Scientist: The target is a cupin type-2 domain-containing protein from Teratosphaeriaceae fungi, possibly just one domain of it. The site spans strands, loops and a little helix, and the starting design is a 66-residue minibinder.

Target: MGNLMSATRRGSSASKSKGPEAVCLSQSDIKALPKEGYNDRDHGRVSWKTLFSSDRTPTSALTAGIATAPPRREGQPTSFGGHLALHRHAHAEIYFVIKGEGIVNVEMMEHRVQAGSVVFIPGNASHAVRNESLTEELVWHYCFAADSFKDIKYRFAND

Starting binder: MAKKLSPEEYYEIDVAQQIILYRKSGGNPEMKDKIWEALQKYQKAAKAGEITPEEMLELMEKDLFG

Colleague: The binder meets that site with two helices. All structures and binding effects here come from prediction, not laboratory measurement. Each step changes the best binder so far, the reference.

Scientist: Would Glu9→Asp/Lys47→Leu disrupt binding?

Colleague: Yes, predicted binding falls. Position 9 only grazes the target either way, but Lys47, on the second helix, has a salt bridge to target Asp42 and a hydrogen bond to the target's Asn158 backbone. Leucine can make neither, which probably matters.

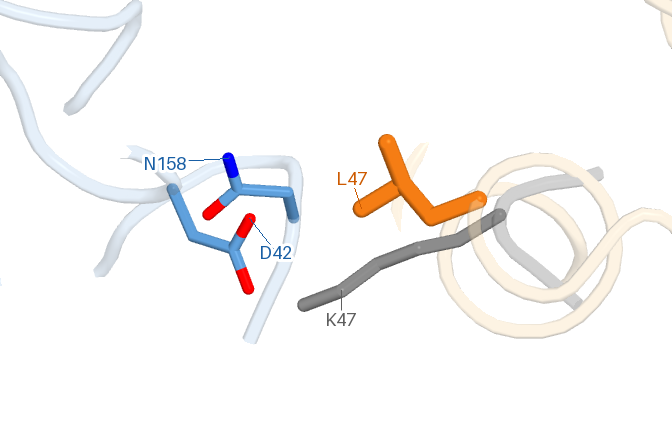
Lys47→Leu near target Asp42 and Asn158, with the old side chain gray, the new orange and the target blue. In every panel, a dashed line is a polar contact in that particular model; only those that persist from model to model count as bonds in the text.

Scientist: True or false: Tyr10→Ile/Thr52→Ser would cost some binding.

Colleague: False; predicted binding improves greatly, making this the reference. On the first helix, Tyr10 has no steady contact, whereas isoleucine packs against target Asp42 and Asn158. That may explain the gain, though loop position 52, clear of the target, changes too.

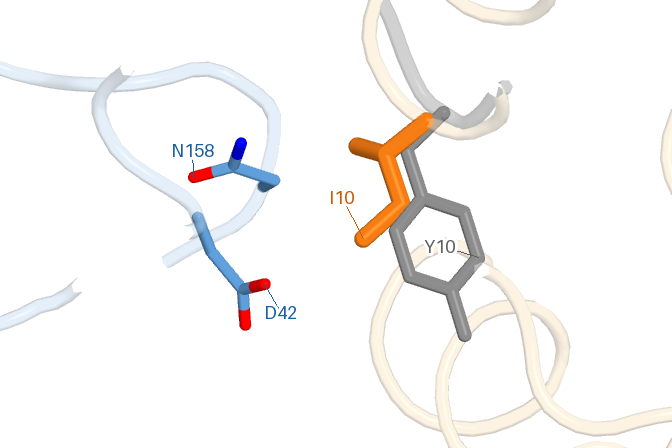
Tyr10→Ile beside target Asp42 and Asn158.

Scientist: Will the target be bound less tightly after Pro7→Tyr/Ile10→Lys/Tyr22→Asp?

Colleague: Yes, far less tightly in the prediction, with no reliable placement. Pro7 and Ile10 normally rest around target Asp42, and Tyr22 on target Met108. Two of these hydrophobic contacts become charged, but no single change can be blamed.

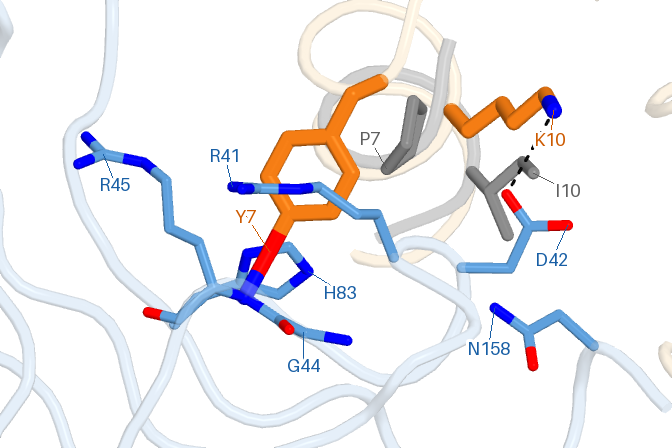
Pro7→Tyr/Ile10→Lys near target Arg41, Asp42 and Asn158.

Scientist: Is binding worse or better with Tyr22→Leu/Leu39→Ala?

Colleague: Much worse, as modelled. Leu22 still meets target Met108, but Ala39 loses leucine's light touch on target Leu86 and Ala157. Binder Gln18 also loses its hydrogen bonds, so the smaller side chains may shift how the helices sit.

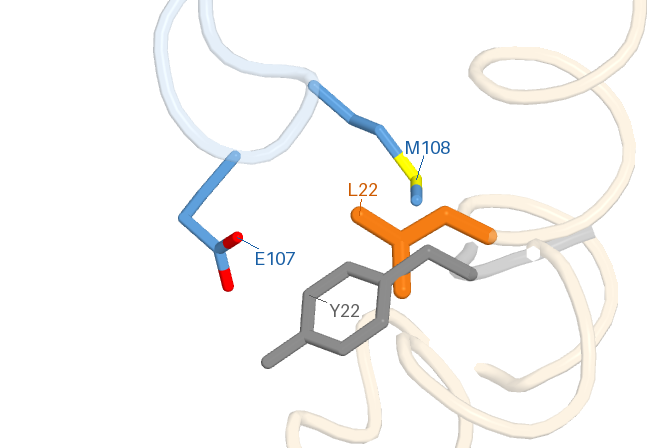
Tyr22→Leu beside target Glu107 and Met108.

Scientist: Where does Pro7→Phe/Leu39→Ala land relative to the reference?

Colleague: Far below it in predicted binding, without a dependable pose. An aromatic ring may not fit where compact proline meets target Arg41 and Asp42, though Ala39 is again a suspect.

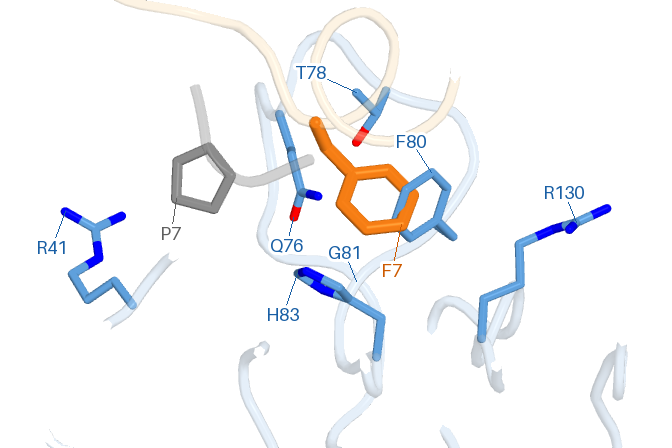
Pro7→Phe, overlaid on the earlier pose, near target Arg41, Phe80 and His83.

Scientist: Is Tyr11→Arg/Gln18→Ile/Gln43→Thr a stronger binder?

Colleague: No, it is predicted to be much weaker. Tyr11 lies across target Phe80, His83, Leu84 and Ala128 to Arg130, hydrogen-bonding to Arg130. Arginine covers less and brings like charges together. Ile18 cannot keep glutamine's hydrogen bonds to target Ser126 and the Glu107 backbone, and Thr43 loses target Ala157.

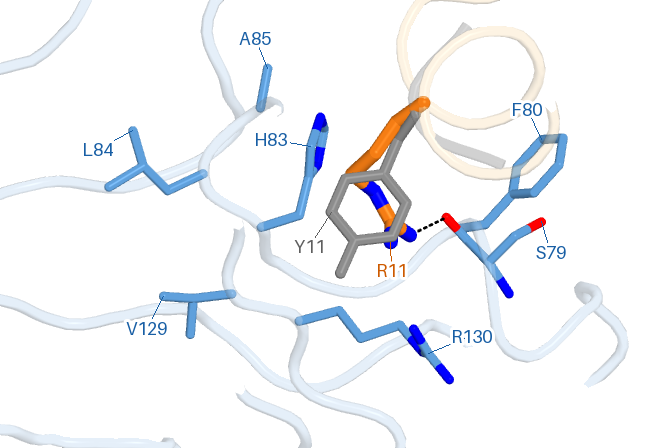
Tyr11→Arg near target His83, Ala85 and Arg130.

Scientist: Would Glu8→Phe/Gln43→Tyr disrupt binding?

Colleague: Yes, severely, by the prediction. Glu8 rests against target Thr78, Phe80 and His83; phenylalanine keeps only Phe80, perhaps suiting this partly polar patch poorly. Tyr43 retains glutamine's partners, target Ala157 and Asn158.

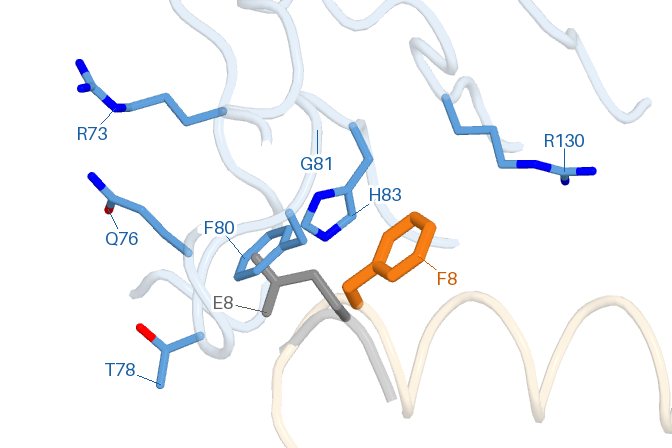
Glu8→Phe near target Thr78, Phe80 and His83.

Scientist: True or false: Tyr11→Phe/Gln18→Lys would cost some binding.

Colleague: True; the computed loss is large. Lacking the hydroxyl, Phe11 loses the hydrogen bond to target Arg130, along with packing on target Phe80, Leu84 and Val129. Lys18 keeps glutamine's hydrogen-bond partners and adds target Asn105, so position 11 seems the likelier cause.

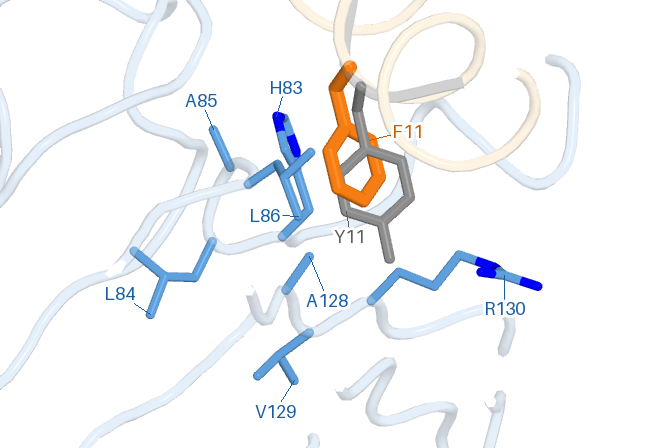
Tyr11→Phe near target His83, Ala128 and Arg130.

Scientist: Will the target be bound less tightly after Tyr11→Trp/Gln18→Trp?

Colleague: Yes, far less tightly is the expectation, and no credible pose emerges. Both positions normally pack and hydrogen-bond against the target, and may lack room for tryptophan.

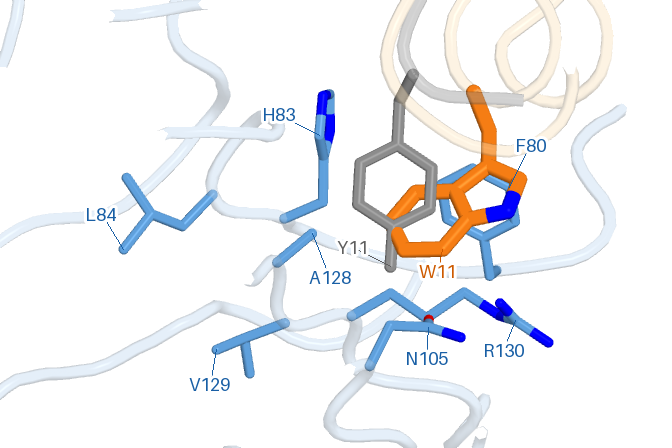
Tyr11→Trp near target Phe80, His83 and Arg130.

Scientist: Is binding worse or better with Lys32→Glu/Asp33→Glu/Trp36→Gln?

Colleague: Predicted to be far worse, with the placement uncertain. On the second helix, Lys32 pairs with target Glu107, which glutamate would repel, while Asp33 pairs with target Arg88. Trp36 spans target Leu86 to Arg88, Ser126 and Arg155 to Ala157, a surface glutamine probably cannot cover.

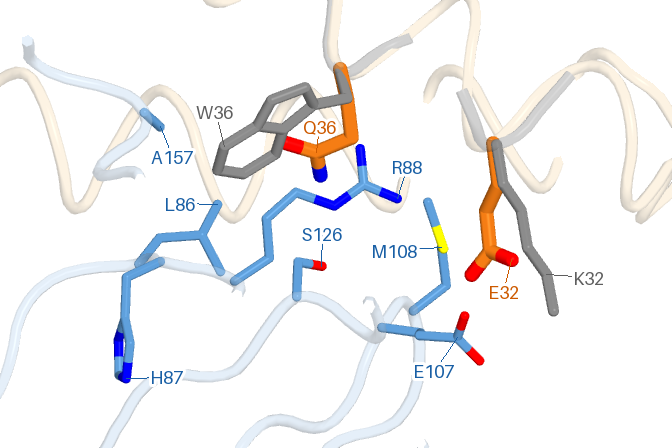
Trp36→Gln/Lys32→Glu, overlaid on the earlier pose, near target Leu86, Arg88 and Glu107.

Scientist: Where does Glu12→Asn/Ala45→Leu/Ala46→Leu land?

Colleague: Above the reference in predicted binding, so it takes over. Glu12 packs against target Thr78 and Phe80, while asparagine only brushes Ser79 and Phe80. Neither leucine contacts the target steadily. Binder Tyr11 adds target Ala85, but the contacts don't clearly explain the gain.

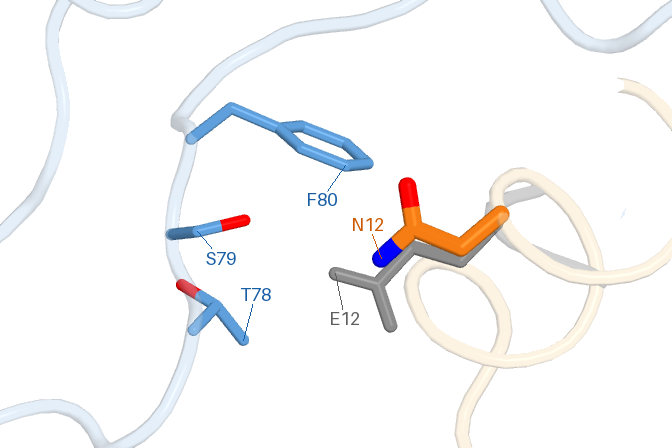
Glu12→Asn near target Thr78, Ser79 and Phe80.

Scientist: Is Asn12→Tyr/Gln18→Ile a stronger binder?

Colleague: No, it is modelled as weaker. Tyr12 finds no steady partner. Ile18 trades hydrogen bonds with target Ser126 and the Glu107 backbone for packing on target Leu86, which suggests this spot prefers a hydrogen-bonding side chain.

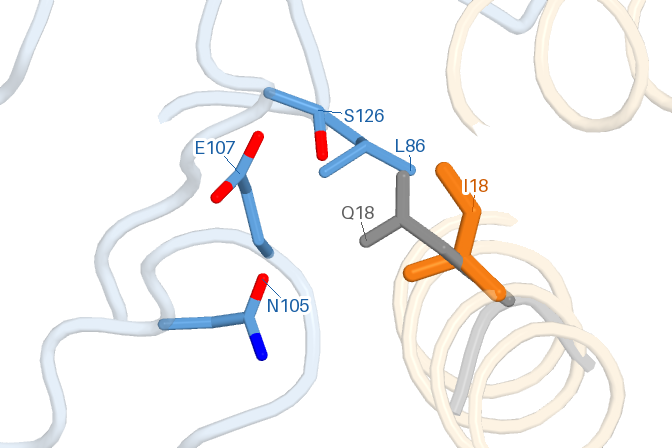
Gln18→Ile near target Leu86, Glu107 and Ser126.

Scientist: Would Ile13→Val/Gln40→Glu disrupt binding?

Colleague: No, predicted binding looks about the same, and the reference stays. Position 13 remains off the interface. Position 40 exchanges a hydrogen bond to the target's Phe156 backbone and packing on Ala157 for a salt bridge to target Arg155, apparently an even trade.

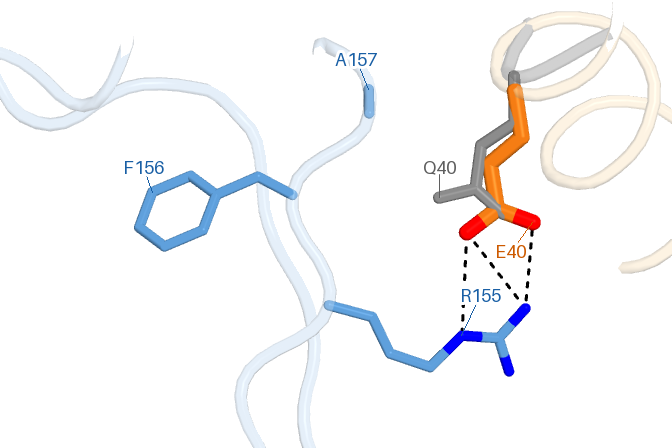
Gln40→Glu beside target Arg155, Phe156 and Ala157.

Scientist: True or false: Tyr11→Ser/Ile19→Phe/Leu39→Arg would cost some binding.

Colleague: True, a great deal in the prediction. Ser11 hydrogen-bonds to the target's Leu86 backbone but keeps only target Ala85 from tyrosine's broad footprint. Phe19 stays on target Met108, and Arg39 leans on target Ala157. The missing ring plausibly contributes.

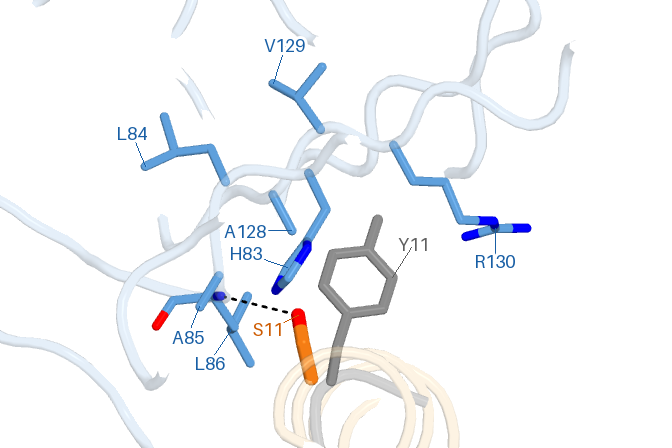
Tyr11→Ser near target Ala85, Leu86 and Arg130.

Scientist: Will the target be bound less tightly after Glu8→Thr/Tyr11→Ser/Trp36→Phe?

Colleague: Yes, less tightly as computed, though the drop is smaller than in the previous step. Ser11 again packs only on target Ala85. Phe36 keeps tryptophan's partners except target Leu86, and Thr8 gains hydrogen bonds to target His83 and the Ser79 and Gly81 backbone, possibly compensating in part.

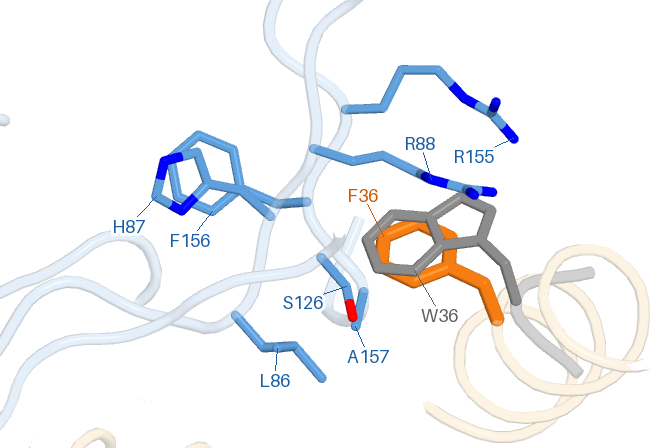
Trp36→Phe among target Leu86, His87, Arg88 and Phe156.

Scientist: Is binding worse or better with Gln17→Ile/Gln43→Ser?

Colleague: Better, by the prediction, and this becomes the reference. Position 17 has no steady contact either way. Ser43 keeps target Asn158 and releases Ala157. Binder Lys44 now reaches target Asp159, and binder Gln18 hydrogen-bonds to target Asn105. The smaller serine may let the helices settle closer, but its effect isn't isolated.

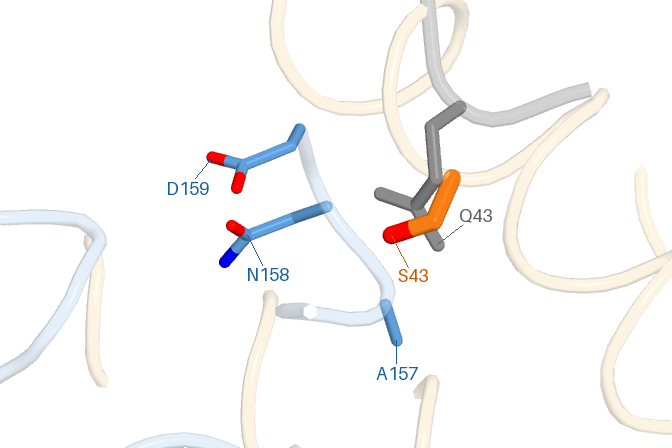
Gln43→Ser near target Ala157, Asn158 and Asp159.

Scientist: Where does Tyr11→Ala/Ser43→Val/Lys47→Arg land?

Colleague: Far below the reference in modelled binding. Val43 keeps target Asn158, while Arg47 keeps the backbone hydrogen bond there and forms a salt bridge with target Asp42. Ala11 merely skims target His83 and Ala85, making tyrosine's lost packing the likeliest reason.

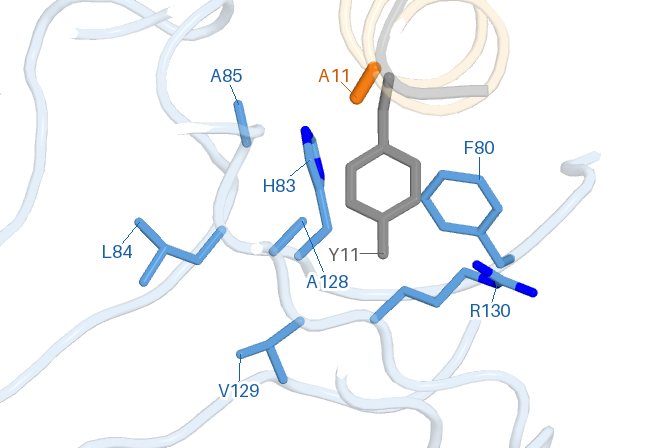
Tyr11→Ala near target His83, Ala85 and Arg130.

Scientist: Is Glu8→His/Lys32→Tyr a stronger binder?

Colleague: No, its predicted binding is much weaker. His8 gains hydrogen bonds to the target's Phe80 and Gly81 backbone, but loses glutamate's bond to target Gln76 and contact with His83. Tyr32 touches target Glu107 without lysine's salt bridge. Either change could be responsible.

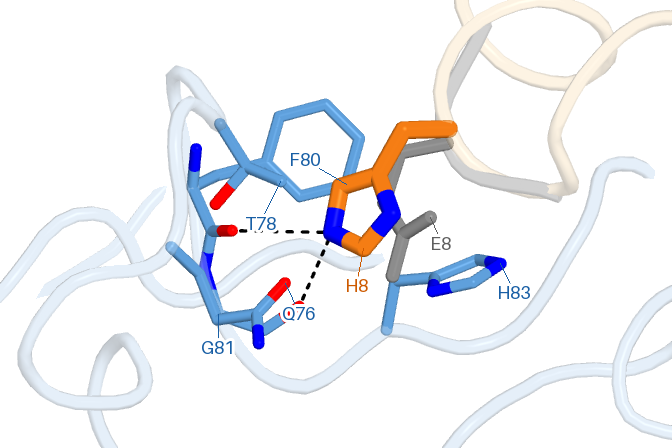
Glu8→His near target Gln76, Phe80, Gly81 and His83.

Scientist: Which design is best overall?

Colleague: The one carrying Tyr10→Ile/Glu12→Asn/Gln17→Ile/Gln43→Ser/Ala45→Leu/Ala46→Leu/Thr52→Ser. Its interface is confidently modelled, and its predicted binding far exceeds the starting design's.

Final binder: MAKKLSPEEIYNIDVAIQIILYRKSGGNPEMKDKIWEALQKYSKLLKAGEISPEEMLELMEKDLFG

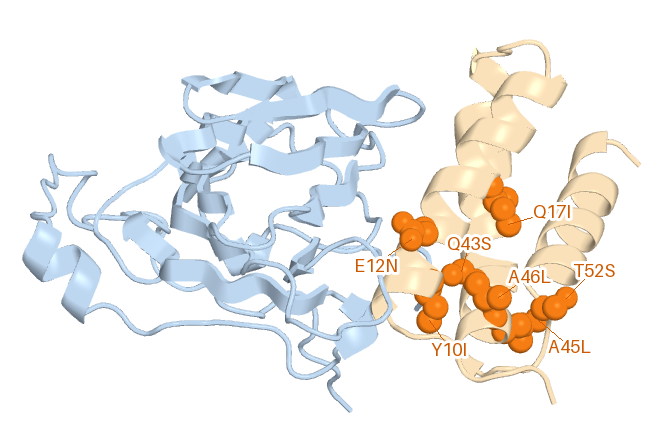
The final complex, with the target pale blue, the binder pale orange and side chains that differ from the start as orange spheres.

Scientist: So what does this target want from a binder?

Colleague: The predictions favor two broad aromatic anchors: binder Tyr11, with its hydroxyl bonded to target Arg130, and binder Trp36, between the target's Leu86 and Phe156 loops. Around them they favor polar partners: Glu8 near target Gln76 and His83, Gln18 for target Asn105, Glu107 and Ser126, Lys32 for target Glu107, Asp33 for target Arg88, and Lys47 for target Asp42 and Asn158. The best design also has compact Pro7 by target Arg41, Ile10 and small Ser43 against target Asn158, and Ile19 and Tyr22 on target Met108. Binder position 40 appears to accept glutamine or glutamate.

They disfavor replacing binder Tyr11, even with another aromatic, putting rings at 7 or 8, using hydrophobic residues at 18 or 47, shrinking Leu39, and removing the charge on Lys32. Since the changes always come in groups, each preference is an inference.